Mutating a minibinder against a Hyloidea cystatin domain

The target was a cystatin domain-containing protein from Hyloidea, possibly one domain of a longer chain.

Target sequence: MAGTTNEQAGEPIPHRLGGFGDEKPATEEIQEIVDSVKYDFLKQSGANATKFVALYYQSQVVAGTNYRIKVDIGGDCYCLEIFVPLPYTGNKPELTSYKKKETCKDVCHS

Starting binder sequence: QSAEELYREAEELADEIDDYAEKLGYEGPPPEYLPNYRKPINELYAKIKYDPEAKKKLKALIKWLKMVLEAAKEEYERENQ

Co-folded model of the target and the binder:
């Protein structure tokens, strides 16, 4: 049976180390992370931001940290996905995606 | 918190993470498990007196190690409920 091939790899992967955690209130550190990608976000999205305040975040352990951060930009909310490399690599946080949300109440992703 | 205390905390976290990795049967590199917890701890500690950023980076690495440990504990509990 081909169960030990891609067909076994095609089954749902068991929940593993690195799932996104519960949503938490943003901290000063989280605000610094979103600030570091603010220019990239504005350039890519074309959004008109009157403020840029992180509200809540989720994190996922990878070789570094993936964040989903809900950001209030002044009337609109966005969920930013940001990869923060391990601190000793010297690499900068990277904006990996963004999505406009209908309200600031919705979690970015479950 | 002194450099020595930070080093001890990082090493204790790495020890706990290694214990959970063994319990979970994880092998190899990311994304599920990070392979070498010790090397960056030792490199940062070795230069902590010369590099003003090394202490800051070691603190950040400790935060990340805590996240790894918490994720490993949650996975272990899930597998053994």
């Amino acid at each position: 049976m081909a169960g030990t091939t891609n067909e076994q790899a095609g089954e749902p992967i068991p929940h593993r180390l690195g799932g996104f955690g519960d949503e938490k209130p943003a901290t000063e550190e989280i605000q610094e992370i979103v600030d570091s990608v603010k220019y990239d976000f504005l350039k890519q999205s074309g959004a008109n931001a009157t403020k840029f305040v992180a509200l809540y975040y989720q994190s996922q352990v990878v070789a570094g940290t993936n964040y989903r951060i809900k950001v209030d930009i002044g009337g609109d909310c966005y969920c930013l996905e940001i990869f923060v490399p391990l601190p000793y690599t010297g690499n900068k946080p990277e904006l990996t995606s963004y999505k406009k949300k209908e309200t600031c109440k919705d979690v970015c992703h479950s | 918190q002194s450099a020595e205390e930070l080093y001890r905390e990082a090493e204790e976290l790495a020890d706990e993470i290694d214990d959970y990795a063994e319990k979970l049967g994880y092998e190899g590199p990311p994304p599920e498990y990070l392979p070498n917890y010790r090397k960056p701890i030792n490199e940062l500690y070795a230069k902590i007196k010369y590099d003003p950023e090394a202490k800051k980076k070691l603190k950040a690495l400790i935060k990340w190690l805590k996240m790894v440990l918490e994720a490993a504990k949650e996975e272990y509990e899930r597998e053994n409920q």

All structures and binding outcomes described here were computed predictions, not laboratory measurements.

The first candidate changed Y to F at position 33, in a binder loop, and was favored by the calculation. The tyrosine had packed against target L17, whereas the phenylalanine touched both L17 and G18. The pose shifted, giving binder E75 a hydrogen bond to the backbone of target L17 and separating binder M67 from target V61. Without its hydroxyl, the ring may have settled more easily against this nonpolar patch. The candidate became the running best.

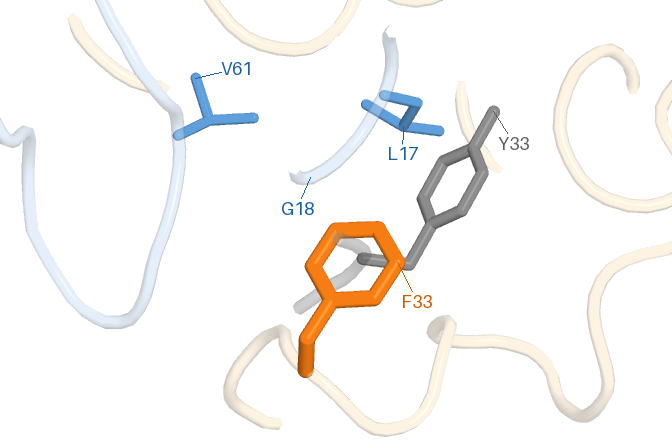
Y to F at position 33 near target L17, G18 and V61, with the old binder laid onto the new pose, the old side chain gray, the new one orange and target residues blue. Each close-up shows one of several predicted models, with close polar atoms joined by dashes; the discussion ignores those that don't recur across predictions.

Changing G to Y at position 28, also in a binder loop, underperformed in silico. Neither residue made steady contact with the target, yet the pose moved, and binder F33, L34 and E75 lost their packing against target G18, V62 and R16, respectively. Glycine allows backbone angles that other residues resist, so the tyrosine may have reshaped the loop.

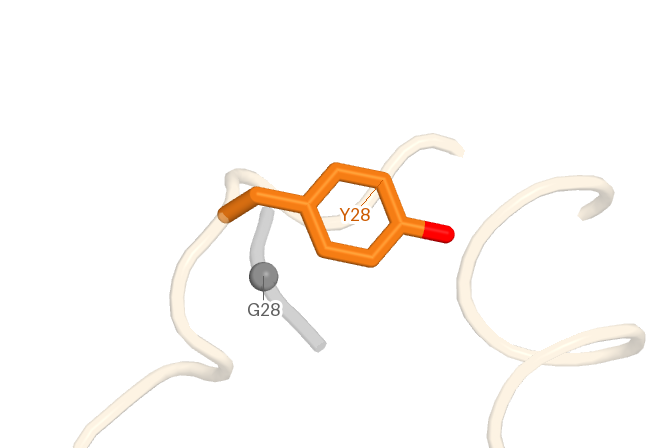
G to Y at position 28, with no target residue near enough to draw.

M to Y at position 67, in the binder's third helix, was expected to reduce affinity. The methionine had rested on target T65 and Y67. The tyrosine instead packed against target S59 and V61 and hydrogen-bonded to S59, while binder L34 lost target V62 and binder W64 lost its packing on target G64. The new hydrogen bond apparently did not make up for the disturbed packing nearby.

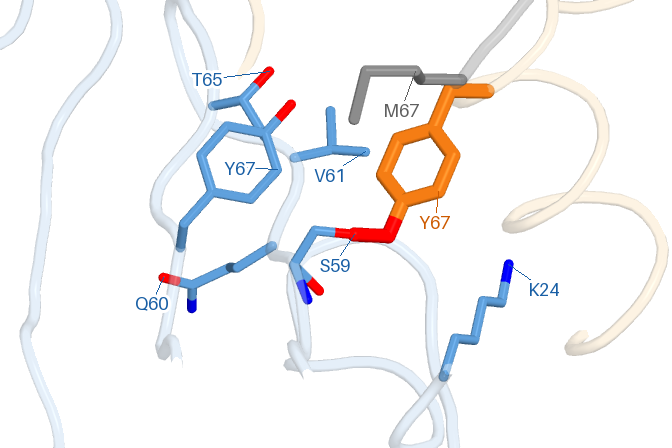
M to Y at position 67, with target K24, S59, Q60, V61, T65 and Y67.

The next candidate combined K to L at position 57 with E to D at position 74, both in the third helix, and it outperformed the running best in silico. The lysine had touched target Y88, while the leucine packed against both P87 and Y88, ring-shaped residues that plausibly suit a nonpolar partner. At position 74, the glutamate's salt bridge to target K24 disappeared, and the shorter aspartate found no steady contact. Neither mutation was tested alone, so the credit could not be divided. Both were carried forward.

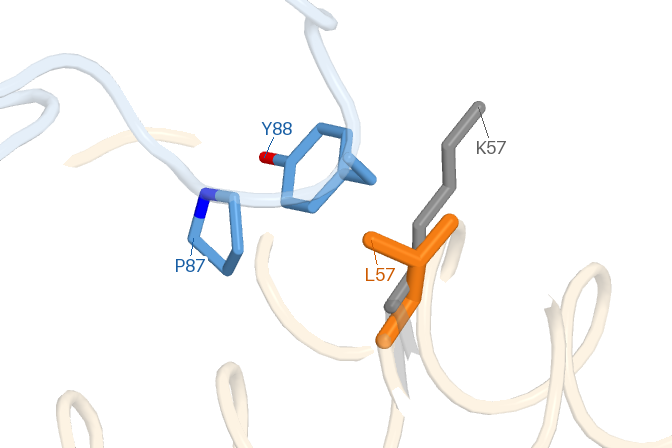
K to L at position 57, with target P87 and Y88.

The calculation disfavored P to V at position 40, in the binder's second helix. Valine packed against target Y88, as proline had. Elsewhere, binder A71 gained target L17 and V61, and binder F33 traded target G18 for R16, but binder L34 lost target V62 and binder Y26 lost its hydrogen bond to the target's L17 backbone. Proline's rigidity may have helped position the preceding loop.

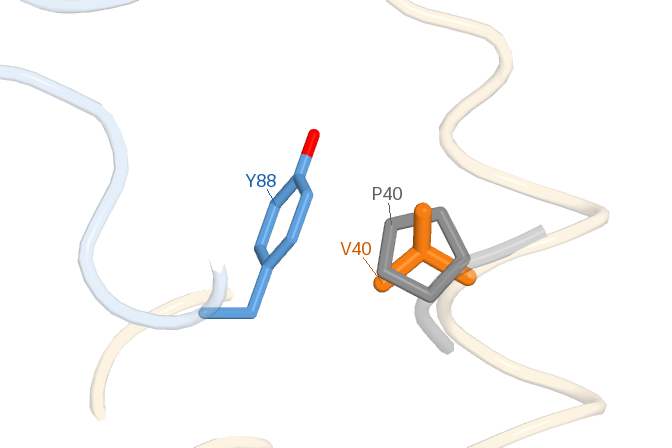
P to V at position 40, with target Y88.

L to V at position 34, in the binder loop, was expected to reduce affinity sharply. Leucine had packed against target V61 and V62, but the shorter valine made no steady contact. The pose shifted and binder F33 moved onto target V62, while the salt bridge from binder E70 to target K24 and the hydrogen bond from binder E75 to target L17 were lost. Being hydrophobic was evidently not enough at this position.

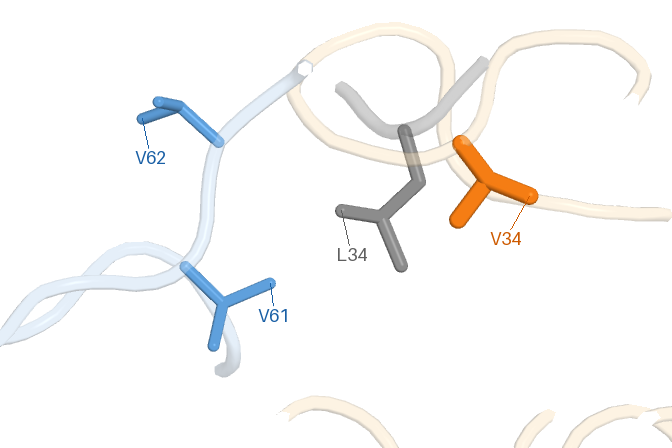
L to V at position 34, with target V61 and V62.

A candidate pairing W to M at position 64 with M to L at position 67, both in the third helix, underperformed badly in silico. The tryptophan had packed against target G64 and L86 and hydrogen-bonded to the G64 backbone, and the original methionine had touched target T65. The mutant could not be placed reliably on the target, so its contacts were unknown. Methionine lacks tryptophan's broad ring and NH donor, a plausible cost, although the mutation at 67 could also have contributed.

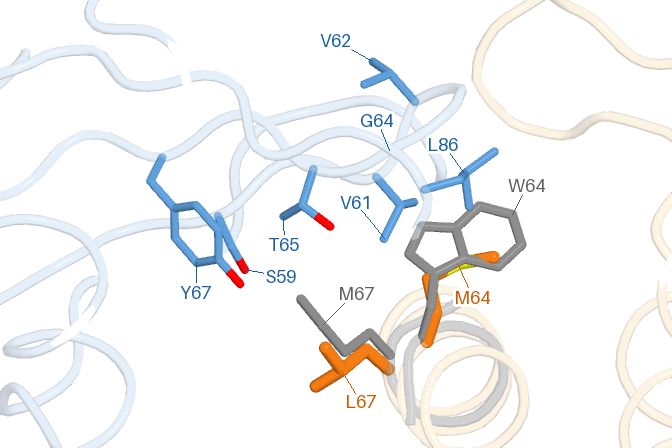
W to M at position 64 and M to L at position 67, laid onto the earlier pose, with target S59, V61, V62, G64, T65, Y67 and L86.

L to M at position 34 together with W to L at position 64 was strongly disfavored by the calculation. Again the model found no trustworthy arrangement of the complex. The candidate had replaced both the leucine that met target V61 and V62 and the tryptophan that met target G64 and L86. Two poor results without W64 suggested that it was an anchor, but each involved a second mutation.

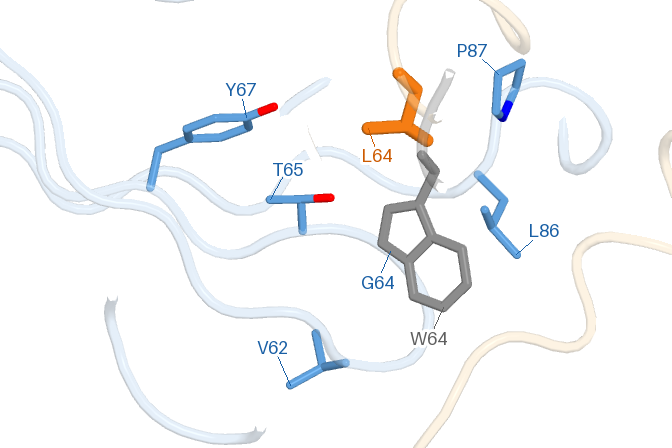
W to L at position 64, with target V62, G64, T65, Y67, L86 and P87.

For L to I at position 34, the expected loss of affinity was large. Isoleucine kept neither of leucine's steady contacts with target V61 and V62. As the pose shifted, binder F33 came off target G18 and binder P35 came off target A63 and L86. Isoleucine has the same volume as leucine but branches next to the backbone, as valine does, which suggested that leucine's particular shape mattered.

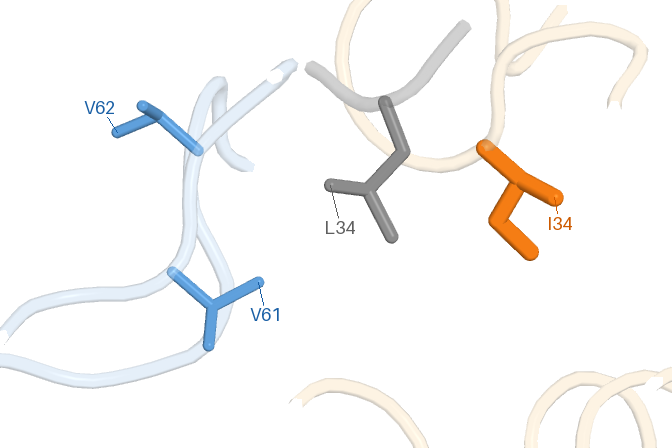
L to I at position 34, with target V61 and V62.

Shortening E to D at position 75, in the third helix, underperformed in silico. Glutamate had packed against target R16 and L17 and hydrogen-bonded to the L17 backbone. Aspartate packed against H15 and R16 and bonded to the backbones of both R16 and L17. However, binder Y26 switched its hydrogen bond from target L17 to H15, and two salt bridges vanished, binder E70 to target K24 and binder R78 to target D22. The shorter side chain may have gained its local bond at the expense of the wider network.

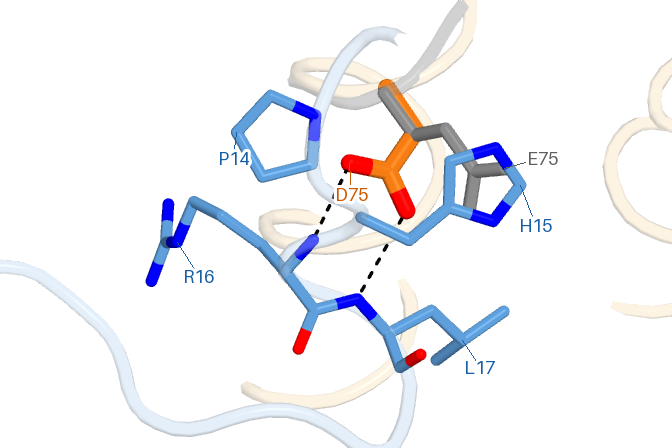
E to D at position 75, with the old binder laid onto the new pose, near target P14, H15, R16 and L17.

A to E at position 72, in the same helix, was disfavored by the calculation. Both residues packed against target L17, but the pose moved. Binder Y26 lost its hydrogen bond to L17, and binder F33 and L34 lost target G18 and V62, despite new packing by binder F33, W64 and A71. A larger, charged side chain was probably a poor neighbor for the target's leucine.

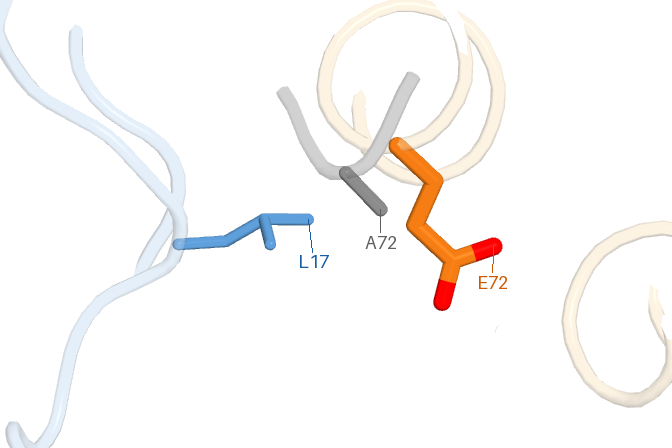
A to E at position 72, with target L17.

The candidate with L to Y at position 57 was expected to reduce affinity. Tyrosine packed against target P87 and Y88 just as leucine had, so the contacts did not explain the difference.

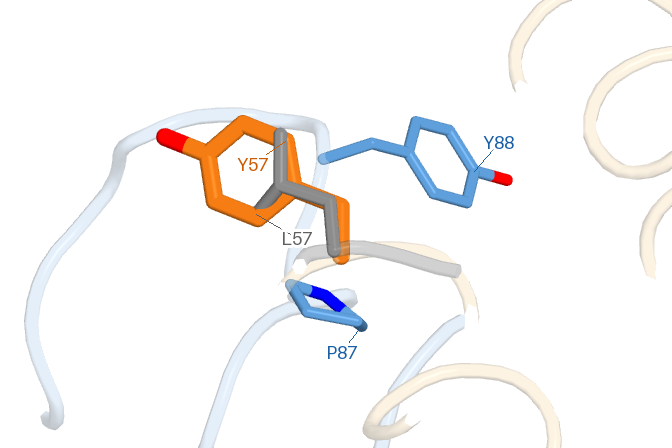
L to Y at position 57, with target P87 and Y88.

Combining L to M at position 34 with P to G at position 40 fell far below the running best in silico. Methionine did not hold leucine's contacts with target V61 and V62, and glycine only grazed target Y88, where proline had packed. Binder L44 gained Y88, but binder A72 lost target L17, and the salt bridge from binder E70 and hydrogen bond from binder E75 to the target both broke. Either mutation could have been responsible, since each gave up packing and added flexibility.

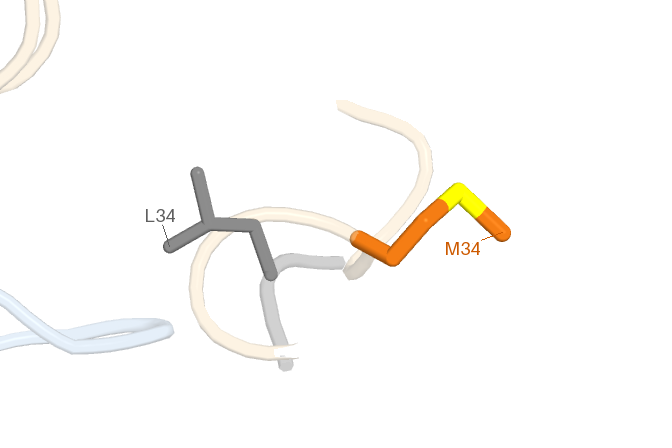
L to M at position 34, with the old binder laid onto the new pose and no target residue near enough to draw.

E to D at position 27, in the binder loop, left the expected affinity about the same. Neither residue contacted the target steadily, and the charge was preserved. The running best kept its glutamate.

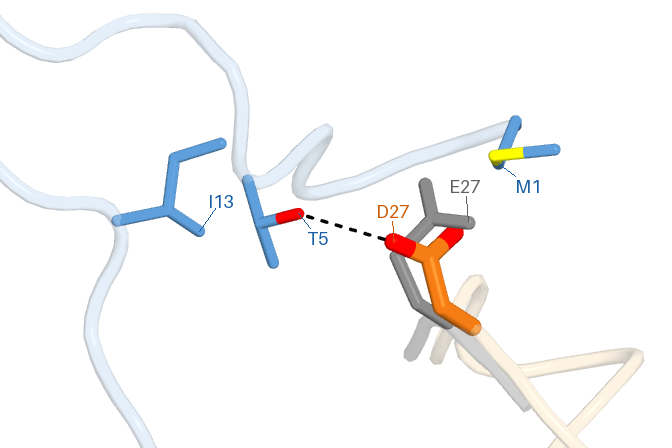
E to D at position 27, with target M1, T5 and I13.

The calculation strongly disfavored P to E at position 35, in the binder loop. Proline had packed against target A63 and L86, whereas glutamate made no steady contact. In the shifted pose, binder F33 left target L17 and G18 for A63, and binder Y26 lost its hydrogen bond to L17. A flexible, charged residue probably could neither fit this nonpolar spot nor hold the loop's shape.

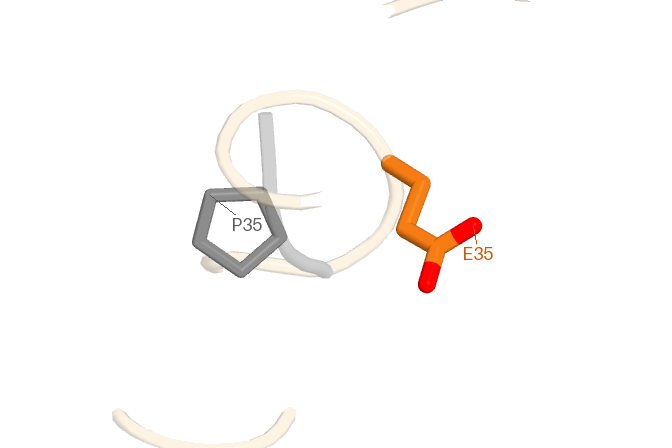
P to E at position 35, with the old binder laid onto the new pose and no target residue near enough to draw.

P to L at position 40 underperformed in silico. Leucine still packed against target Y88, but binder L61 lost its own contact with that ring. As with valine, merely touching Y88 did not suffice, which pointed to proline's compact shape or backbone constraint.

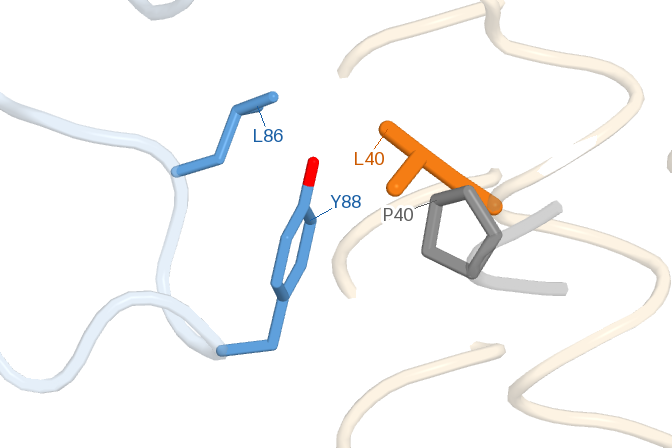
P to L at position 40, with target L86 and Y88.

P to R at position 35, made together with L to F at position 61 in the third helix, was expected to reduce affinity greatly. Arginine lost proline's contacts with target A63 and L86, while phenylalanine extended leucine's contact with target Y88 to L86 and P87 as well. Binder F33 again left target L17 and G18, and binder Y26 again lost its hydrogen bond. The resemblance to the glutamate mutation at 35 implicated the missing proline, though the phenylalanine's own effect remained unknown.

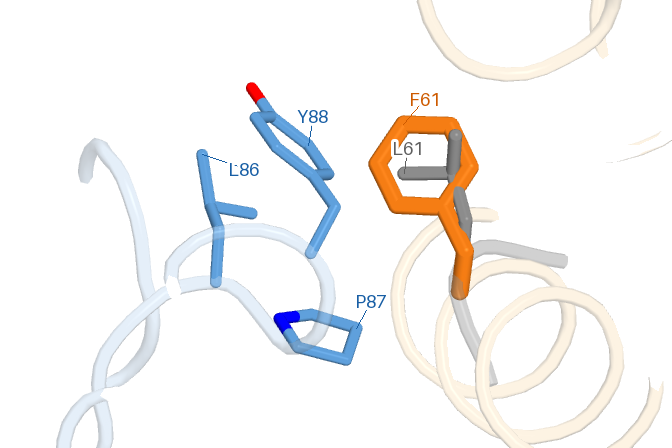
L to F at position 61, with target L86, P87 and Y88.

R to Y at position 78, near the end of the third helix, was expected to enhance affinity. Arginine had formed a salt bridge with target D22. Tyrosine packed instead against target P14 and H15, and binder E75 gained a backbone-to-backbone hydrogen bond with H15. An aromatic ring against proline and histidine may have been worth more than an ion pair competing with water. This candidate became the running best.

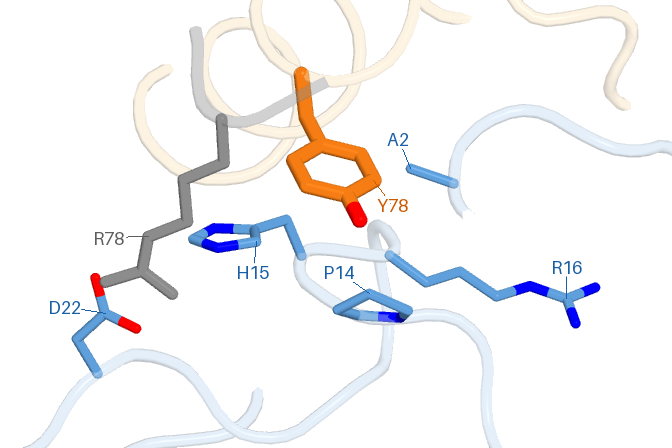
R to Y at position 78, with target A2, P14, H15, R16 and D22.

The best design overall carried four mutations: Y to F at position 33, K to L at position 57, E to D at position 74 and R to Y at position 78. It far outperformed the starting binder in silico, and its interface was predicted with confidence.

Final binder sequence: QSAEELYREAEELADEIDDYAEKLGYEGPPPEFLPNYRKPINELYAKIKYDPEAKKLLKALIKWLKMVLEAAKDEYEYENQ

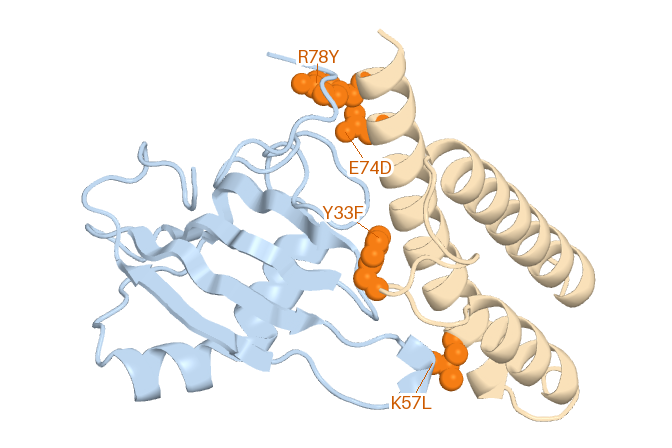
The whole final complex, with the target pale blue, the binder pale orange and side chains that differ from the start as orange spheres.

Against this target, the predictions favored closely fitted nonpolar side chains. In the binder loop, that meant F33 on target L17 and G18, L34 on target V61 and V62, and P35 on target A63 and L86. Target Y88 was met by binder P40, L57 and L61, and target P87 by binder L57 and A60. Binder W64 supplied a large ring and a hydrogen bond at target G64, small A72 sat against target L17, and aromatic Y78 covered target P14 and H15. Polar support came from binder Y26 and E75 bonding to the target's L17 backbone, D74 bonding to target H15, and salt bridges from binder K63 and E70 to target E29 and K24.

The predictions argued against replacing binder L34, even with similar residues, or giving up the prolines at 35 and 40 and, less conclusively, W64. They also disfavored tyrosine at 28, 57 or 67, glutamate at 72 and a shorter acid at 75. An added contact was generally not favored when it came with the loss of the surrounding ones.